Substitutions in a minibinder against dTDP-4-dehydrorhamnose reductase

The target was dTDP-4-dehydrorhamnose reductase from the Parcubacteria group, possibly a single domain of it.

Target sequence: MLGQAILKAFNKNDSEGTSFHIIAYGRGELDITNKKSVHEKIQKLKPEVVINATGYTNVDGAETEREKAFAVNAEGVWYVAEICAQVKATLFHFSTDYIFDGKEPEGYREDDTAHINPLNVYGDSKRAGELRIENKELNYFIIRTSWLYGAGGKNFVDTLLTRARDGQMEFKVVNDQFGKPTYTGDLAEQVLWLIERRGELKSGIYHCANEINSITHSVAGISWYDFAREIFKQAHELGIIKKAPLVVPCATFEFQRPAKRPQYSVIRNTKLSPMREWKGALRDYLTGIFLDIKR

Starting binder: MEVDEEEVIKAKRERKPGAKNALINVENEEESDEFYKEQNKLLLKFLKRKGDEELEKKLKENFKTPKEMRKFLIKVLEKKMIEDNE

Folding the sequences together gives this model.
């Protein structure tokens, strides 16, 4: 999902191939849990930029697969950071809103260390990876994002639309978990913007998510319920679905999950110019889906 | 095979000054055809001369899928990156 969006952004913004010679490896070609393989590959190629879009992302599965989650999200990240420091490559790494304790309705800044307390093993493994990077003498950008959707992987938007097109007309969606949906197309453009300025910007943590125009007075983000309603509204307006299904709000306690989810996981961007408003980003994604259906 | 690594390397005459190497690693062992097509677009921009339609035609004739073409082009670009570092 994210890797495809980044390649597409490079193709769009580099019509003559003048900025970078880019190779994207899958896990079968470069397994970051294999230290020797990662070090040899990067040492031979001597890249100026490494974009680590890998991760163990099965949030619930991490509760019973702790070693796998940490092998990828911590140890593998450490091996990548170690060789990047040796060859003087700038490292771009992706982290999560699940870093935080879930208690702050106004959201979390990049420098909010007092509220770093993951609720689940996935969050713990991602935080361990961040610490492995921060402890290296290298130029790095840790990009925390939230609620990713876009082409080339399983996501909430595609899941809802597939089920609605298959005839499901009622959806129960939690309204007590708040965050920011992020379009991978827009995140990829933000990554390219950072890459171009990697010599000017400070190494550190950057929160990257589409902006929310305030909907309520007390919460900085939107609920999954609000997101689902907007998905169906726009999909209906665009003709992707004939009829908008009913979205029924429910509470987290009604659906027991192996991993705890934060009530509030709004990440605030205080270091960069804001990304565009989330409804506009969603519309661009859905417009692309509509054009593919018509073909 | 009508096209080999040395032939593709020779065809690239107009590599732009200041080109930089970037590496992306992604989670999946297998990717979609769209991922492979996007990668191939980038690899071809780096490896062919501007307006070299014959090279692109040869590559399309030799490889049946985007995945197969990518596998070849990655090997060529890796070899070129290593040589440029020498």
């Amino acid at each position: 999902m994210l890797g495809q969006a980044i390649l597409k952004a490079f193709n769009k913004n580099d019509s003559e191939g003048t900025s970078f010679h880019i190779i994207a490896y899958g896990r079968g070609e470069l397994d970051i849990t294999n230290k020797k393989s990662v070090h040899e590959k990067i040492q031979k190629l001597k890249p100026e930029v490494v974009i680590n879009a890998t991760g163990y992302t099965n949030v619930d599965g991490a509760e019973t697969e702790r070693e796998k989650a940490f092998a990828v999200n911590a140890e593998g990240v450490w091996y990548v950071a170690e060789i990047c420091a040796q060859v003087k490559a700038t490292l771009f790494h992706f982290s999560t809103d699940y870093i935080f304790d879930g208690k702050e309705p106004e959201g979390y800044r990049e420098d909010d260390t007092a509220h770093i307390n993951p609720l689940n093993v996935y969050g713990d493994s991602k935080r361990a990876g961040e610490l492995r990077i921060e402890n290296k003498e290298l130029n790095y950008f840790i990009i925390r994002t939230s609620w990713l959707y876009g082409a080339g992987g399983k996501n909430f938007v595609d899941t809802l639309l597939t089920r609605a097109r298959d005839g499901q007309m009622e959806f129960k969606v939690v309204n007590d978990q708040f965050g920011k949906p992020t379009y991978t197309g827009d995140l990829a453009e933000q990554v390219l913007w950072l890459i171009e300025r990697r010599g000017e910007l400070k190494s550190g943590i950057y929160h990257c998510a589409n902006e929310i125009n305030s909907i309520t007075h007390s919460v900085a983000g939107i609920s999954w319920y609000d997101f689902a309603r907007e998905i169906f509204k726009q999909a209906h307006e665009l003709g992707i679905i004939k009829k908008a299904p009913l979205v029924v709000p429910c509470a987290t306690f009604e659906f027991q999950r192996p991993a705890k989810r934060p009530q509030y996981s709004v990440i605030r961007n205080t270091k960069l110019s804001p990304m565009r408003e989330w409804k506009g980003a969603l519309r661009d994604y859905l417009t692309g889906i509509f054009l593919d259906i018509k073909r | 095979m009508e096209v080999d690594e040395e032939e593709v390397i020779k065809a690239k005459r107009e590599r732009k000054p200041g080109a930089k190497n970037a590496l992306i690693n992604v989670e999946n062992e297998e990717e979609s055809d769209e991922f492979y097509k996007e990668q191939n677009k980038l690899l071809l921009k780096f490896l062919k001369r501007k307006g070299d339609e014959e090279l692109e035609k040869k590559l399309k004739e030799n490889f049946k899928t985007p995945k197969e073409m990518r596998k070849f082009l990655i090997k060529v670009l890796e070899k070129k990156m290593i040589e440029d570092n020498e």

All structures and binding outcomes described here were computed predictions, and none was measured experimentally.

1. A22L and L42K were tried together. A22, in the binder's strand, paired with the backbone of target H21 and I23 and touched F20, while L42, in the binder's second helix, lay against target L7, F10, N11 and I22. The modelled interaction got weaker, and the starting binder remained the working design. L22 paired with target V49 and I51 instead, suggesting that the strand had slipped out of register, and K42 touched only target L7.

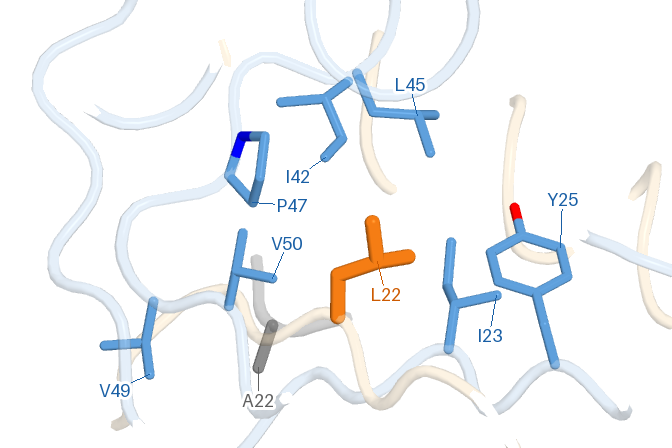
A22L near target I23, Y25, I42 and P47, with the old side chain gray, the new one orange and target residues blue. In every panel, a dashed line is a polar contact in that particular model; the text goes by what most predictions agree on, which may be fewer bonds.

2. V26R changed a loop residue that touched target G3 and made a backbone hydrogen bond to target Y25. L77I changed a fourth-helix residue resting on target H21 and I23. The pair was inferior by the score. The binder shifted, R26 only grazed target R27, A53 and T54, and I77 kept just target I23. Losing the backbone bond may have loosened the strand's end.

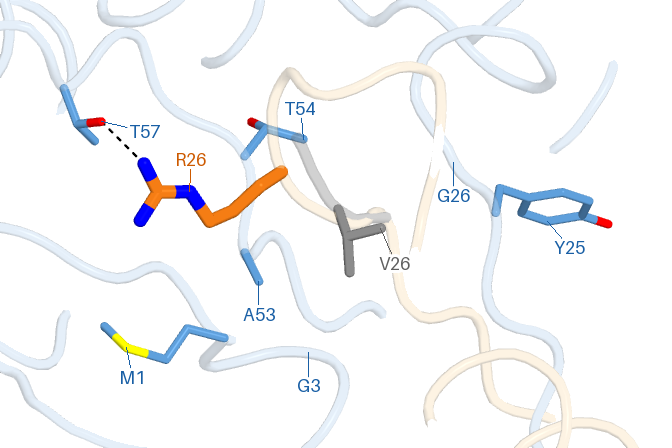
V26R with target G3, Y25, A53 and T54.

3. E27Q altered a loop residue in faint contact with target R27 and A53 to G55, and Q39Y replaced a second-helix residue hydrogen-bonded to the backbone of target I22 and A24. Together they were predicted to be harmful. Q27 engaged target T54 and G55, while Y39 reached target L7 but lost the bond to A24. Binder S32, E34 and F35 also lost contacts, so the bulky ring may have displaced their helix.

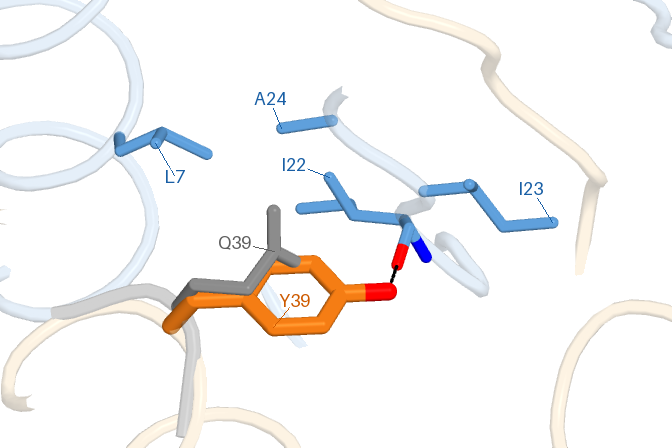
Q39Y beside target L7, I22 and A24.

4. L23F and L42Q replaced two binder leucines, one in the strand against target Y25 and P47, the other against target L7, F10, N11 and I22. The modelled interaction became much weaker. F23 reached further, to target I23, L30, I42 and V50, but Q42 only skimmed the surface. Either a crowded strand or a loosened helix could have been responsible.

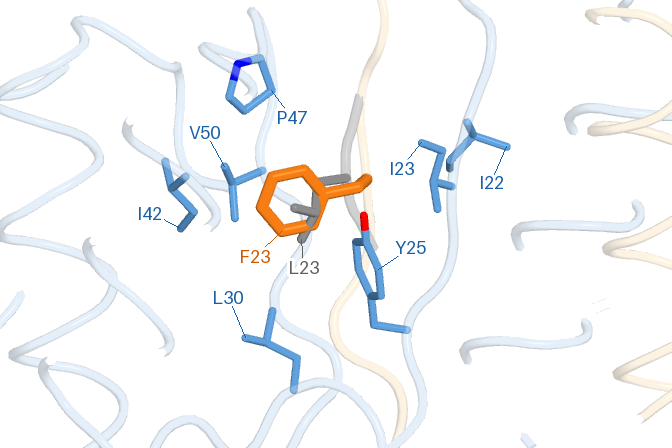
L23F among target I23, Y25, L30, I42, P47 and V50.

5. K12I, at a first-helix position with no lasting target contact, accompanied A22L, where the strand alanine touched target F20. This variant was superior by the score and became the working design. I12 brushed target H21. L22 kept its backbone pairing this time and nestled among target F10, F20, I22, V49 and I51. Filling that hydrophobic pocket was a plausible benefit, although neither substitution was tested alone.

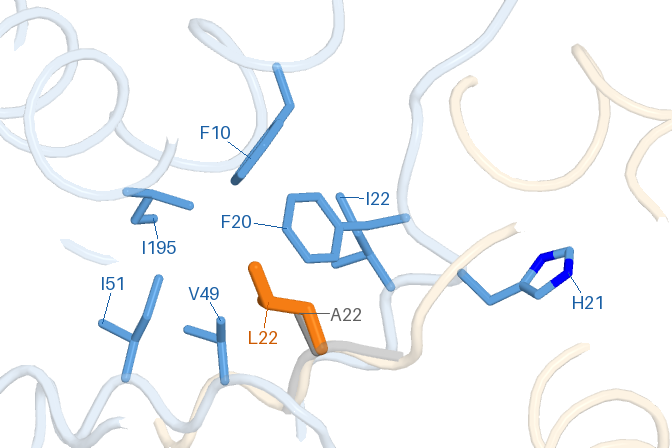
A22L among target F10, F20, I22, V49 and I51.

6. L42K was tried alone, replacing the leucine that lay against target L7, F10, N11 and I22. It was predicted to be very harmful. The lysine left those residues for a salt bridge with target D14, and the binder shifted. A charged side chain probably could not settle on this largely nonpolar patch, and the new ion pair did not compensate.

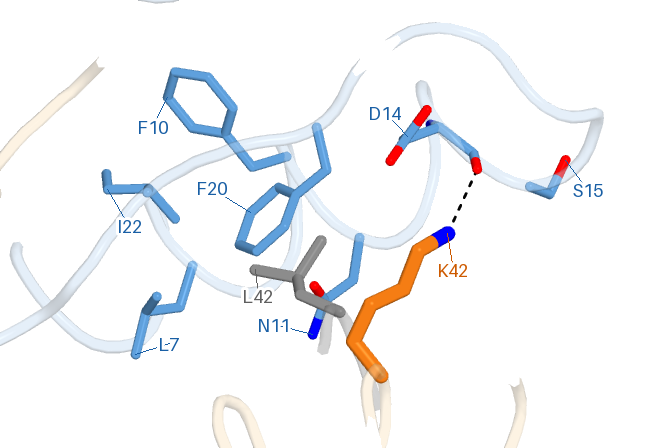
L42K with target L7, F10, N11, D14 and I22.

7. F35M and L42Q both changed the second helix, where F35 covered target L7 and A24, and L42 covered target L7, F10, N11 and I22. The result was inferior by the score. M35 only brushed target Q4, while Q42 kept target N11 and I22. Both had left target L7, so reduced hydrophobic burial was a likely cause.

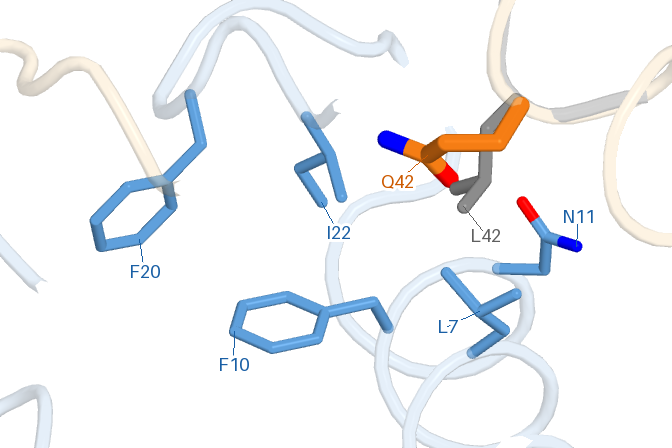
L42Q near target L7, F10, N11 and I22.

8. R70F and N85S altered the fourth helix. R70 formed a salt bridge with target E29 and bonded to the backbone of target A24, while N85 bonded to the backbone of target K44 and L45 and touched K46. The modelled interaction weakened greatly. F70 merely leaned on target E29, and S85 held no lasting contact. The original residues may have anchored the helix, but their contributions were not separated.

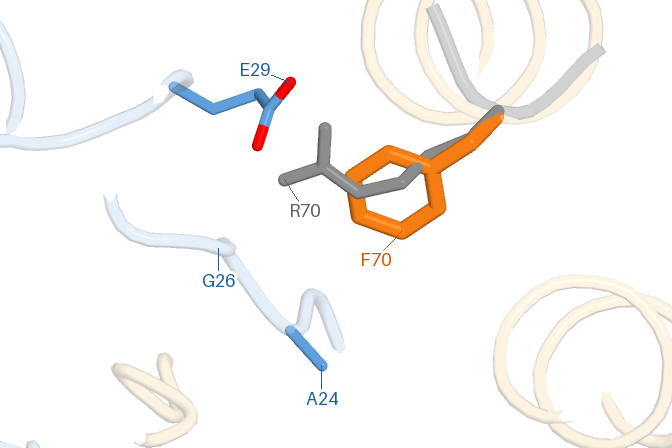
R70F near target A24, G26 and E29, with the old binder overlaid on the new pose.

9. N28D changed a loop residue bonded to the backbone of target R27, and I74V shortened a fourth-helix residue touching target I23. The pair was predicted to be harmless but was not kept. Both new residues preserved those contacts, probably because their shapes resembled the originals.

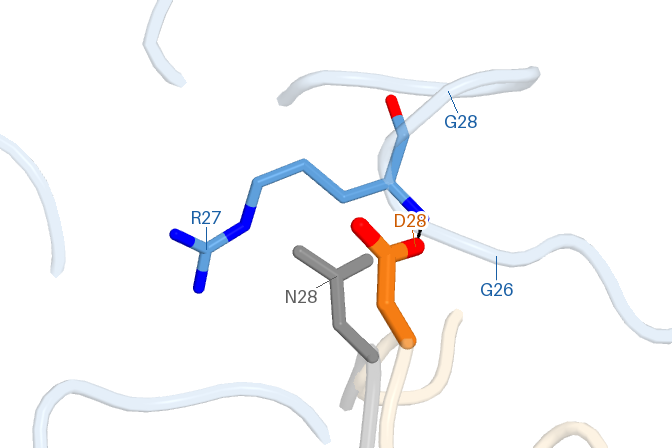
N28D beside target G26, R27 and G28.

10. E78Q neutralized a fourth-helix glutamate that hydrogen-bonded to target Y25, touched L45 and formed a salt bridge with target K41. The modelled interaction was essentially unchanged, and the working design stood. Q78 lost the salt bridge but kept the other contacts, suggesting that the charge mattered little.

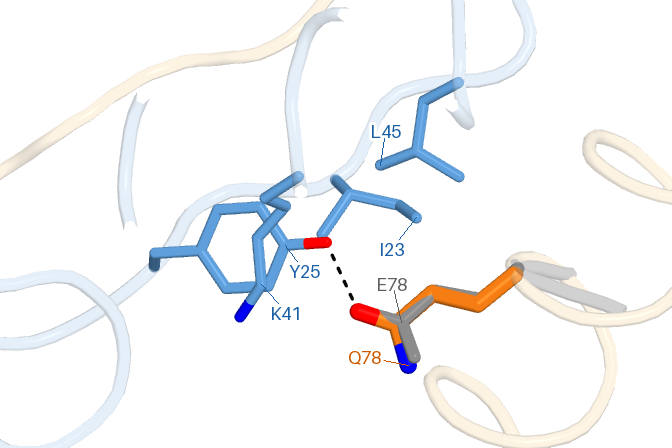
E78Q with target Y25, K41 and L45.

11. L42T put a smaller residue where leucine met target L7, F10, N11 and I22. It was about level by the score and was not adopted. T42 hydrogen-bonded to target N11 and still touched I22. Threonine's hydroxyl and methyl groups may have suited this border between polar and nonpolar surface.

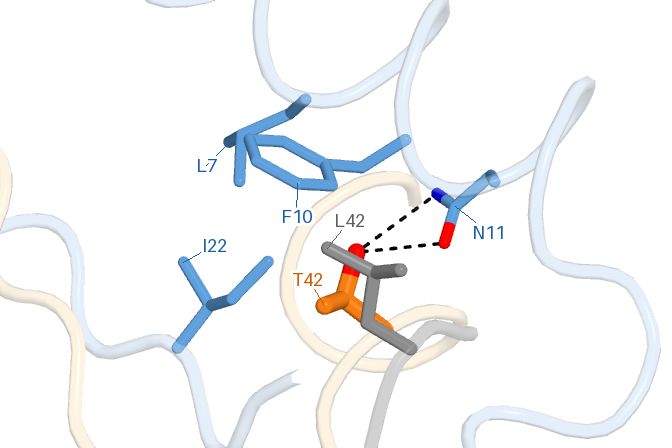
L42T near target L7, F10, N11 and I22.

12. N28S shortened the loop residue bonded to the backbone of target R27, and K80L replaced a fourth-helix lysine hydrogen-bonded to target H21. The modelled interaction got stronger, and both entered the working design. S28 only grazed target R27 and G28, while L80 rested on target H21. Nonpolar contact with the histidine ring or a less constrained loop could have explained the gain.

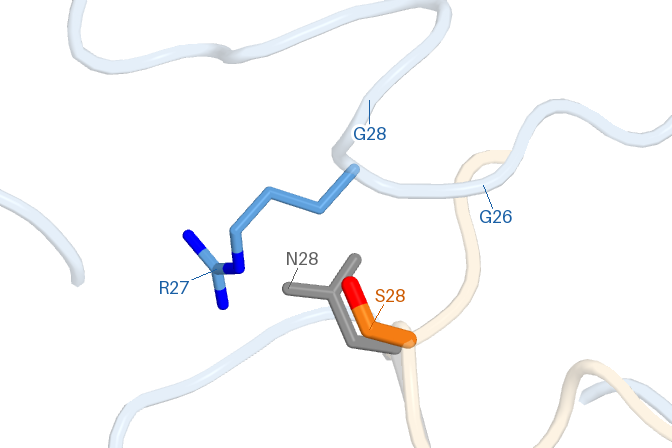
N28S beside target G26, R27 and G28.

13. N21Y and E27D came next. In the binder's strand, N21 paired with target E48 and V49 and contacted L45 and P47. Binder E27 formed a salt bridge with target R27 and contacted T54 and G55. The combination was predicted to be harmful. The binder shifted, and Y21 took the backbone partners and much of the pocket previously held by binder L22, suggesting another register slip. D27 made only a backbone bond to target R27.

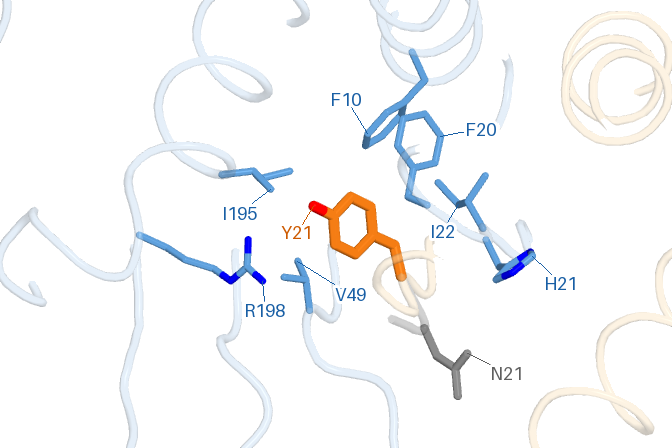
N21Y among target F10, F20, I22, V49 and I195.

14. S32A removed the hydroxyl from a second-helix residue in light contact with target Q4. It was predicted to be helpful and joined the working design. A32 only brushed target L7 and A24, so its own contacts did not explain the gain. Elsewhere, binder R15 and K16 formed salt bridges with target D14. Alanine favors helices and may have helped the binder settle differently.

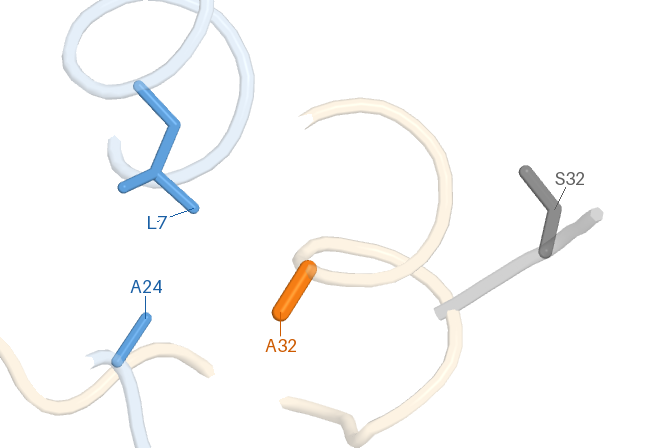
S32A near target L7 and A24, with the old binder overlaid on the new pose.

15. R15L replaced the first-helix arginine paired with target D14, and P17Q replaced a loop proline that grazed target S19. The modelled interaction stayed about the same, and neither was retained. Neither new residue held a lasting contact, suggesting that this salt bridge was dispensable, perhaps because binder K16 also reached target D14.

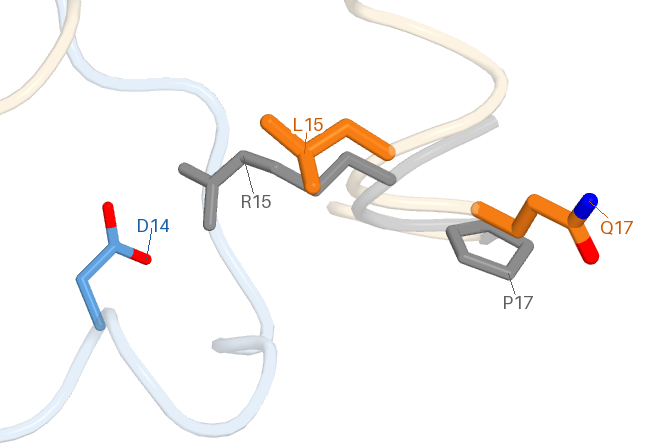
R15L and P17Q with target D14.

16. L22I changed the strand residue lodged among target F10, F20, I22, V49 and I51, and L42M changed a residue that by then lay on target D14. They were predicted to be harmless and were not carried forward. Binder I22 kept every pocket contact except target I22, and M42 touched target N11 and D14. Both sites apparently accepted another nonpolar residue of similar size.

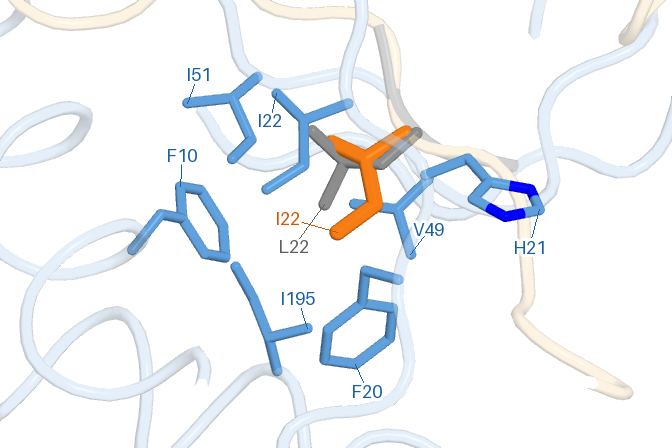
L22I among target F10, F20, I22, V49 and I51.

17. E38S shortened a second-helix residue touching target N11, and E78Q replaced the glutamate contacting target I23, Y25, K41 and L45. The variant was comparable by the score, so the working design stayed. S38 still touched target N11, and Q78 kept target Y25 and L45. Neither negative charge seemed necessary.

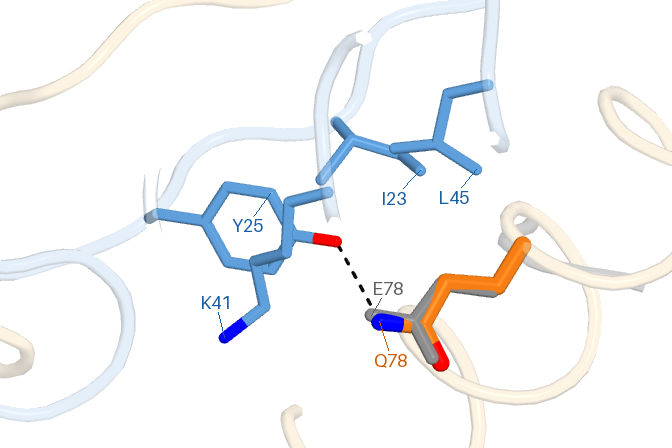
E78Q with target I23, Y25, K41 and L45.

The best design carried K12I, A22L, N28S, S32A and K80L. It was far superior to the starting binder by the score, and its interface was predicted with confidence.

Final binder: MEVDEEEVIKAIRERKPGAKNLLINVESEEEADEFYKEQNKLLLKFLKRKGDEELEKKLKENFKTPKEMRKFLIKVLEKLMIEDNE

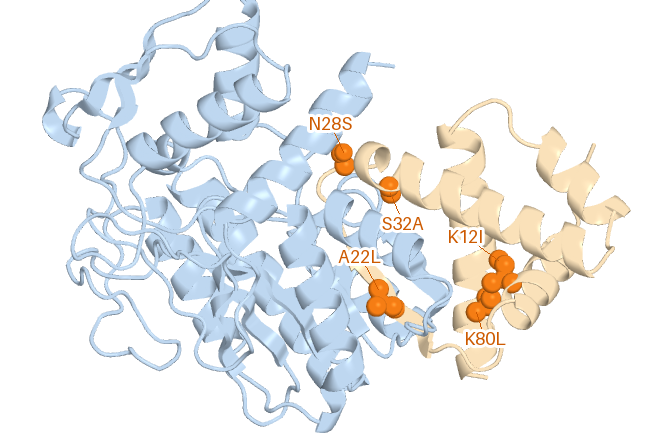
The final complex, with the target pale blue, the binder pale orange and the substituted side chains as orange spheres.

The predictions favored a binder whose strand, positions 20 to 25, paired with the target's backbone along S19 to Y25 on one side and E48 to A53 on the other. Binder position 22 suited leucine or isoleucine in the pocket around target F10, F20, V49 and I51. Variants with aromatic residues at binder 21, 23 or 39, or arginine at 26, fared worse, though each carried a second substitution.

On the binder's second helix, the predictions favored alanine at 32 and, less certainly, phenylalanine at 35. Position 42 accepted leucine, threonine or methionine. Lysine there was the clearest thing to avoid, and glutamine appeared only in inferior pairs.

On the fourth helix, the favored design laid nonpolar residues at 74, 77, 80 and 81 over target H21, I23, Y25 and L45. It kept the polar binder residues R70 and N85, whose joint replacement was predicted to be very harmful. The salt bridges from binder 15 and 78 appeared optional, whereas keeping the strand in register and the hydrophobic surfaces covered seemed to matter more.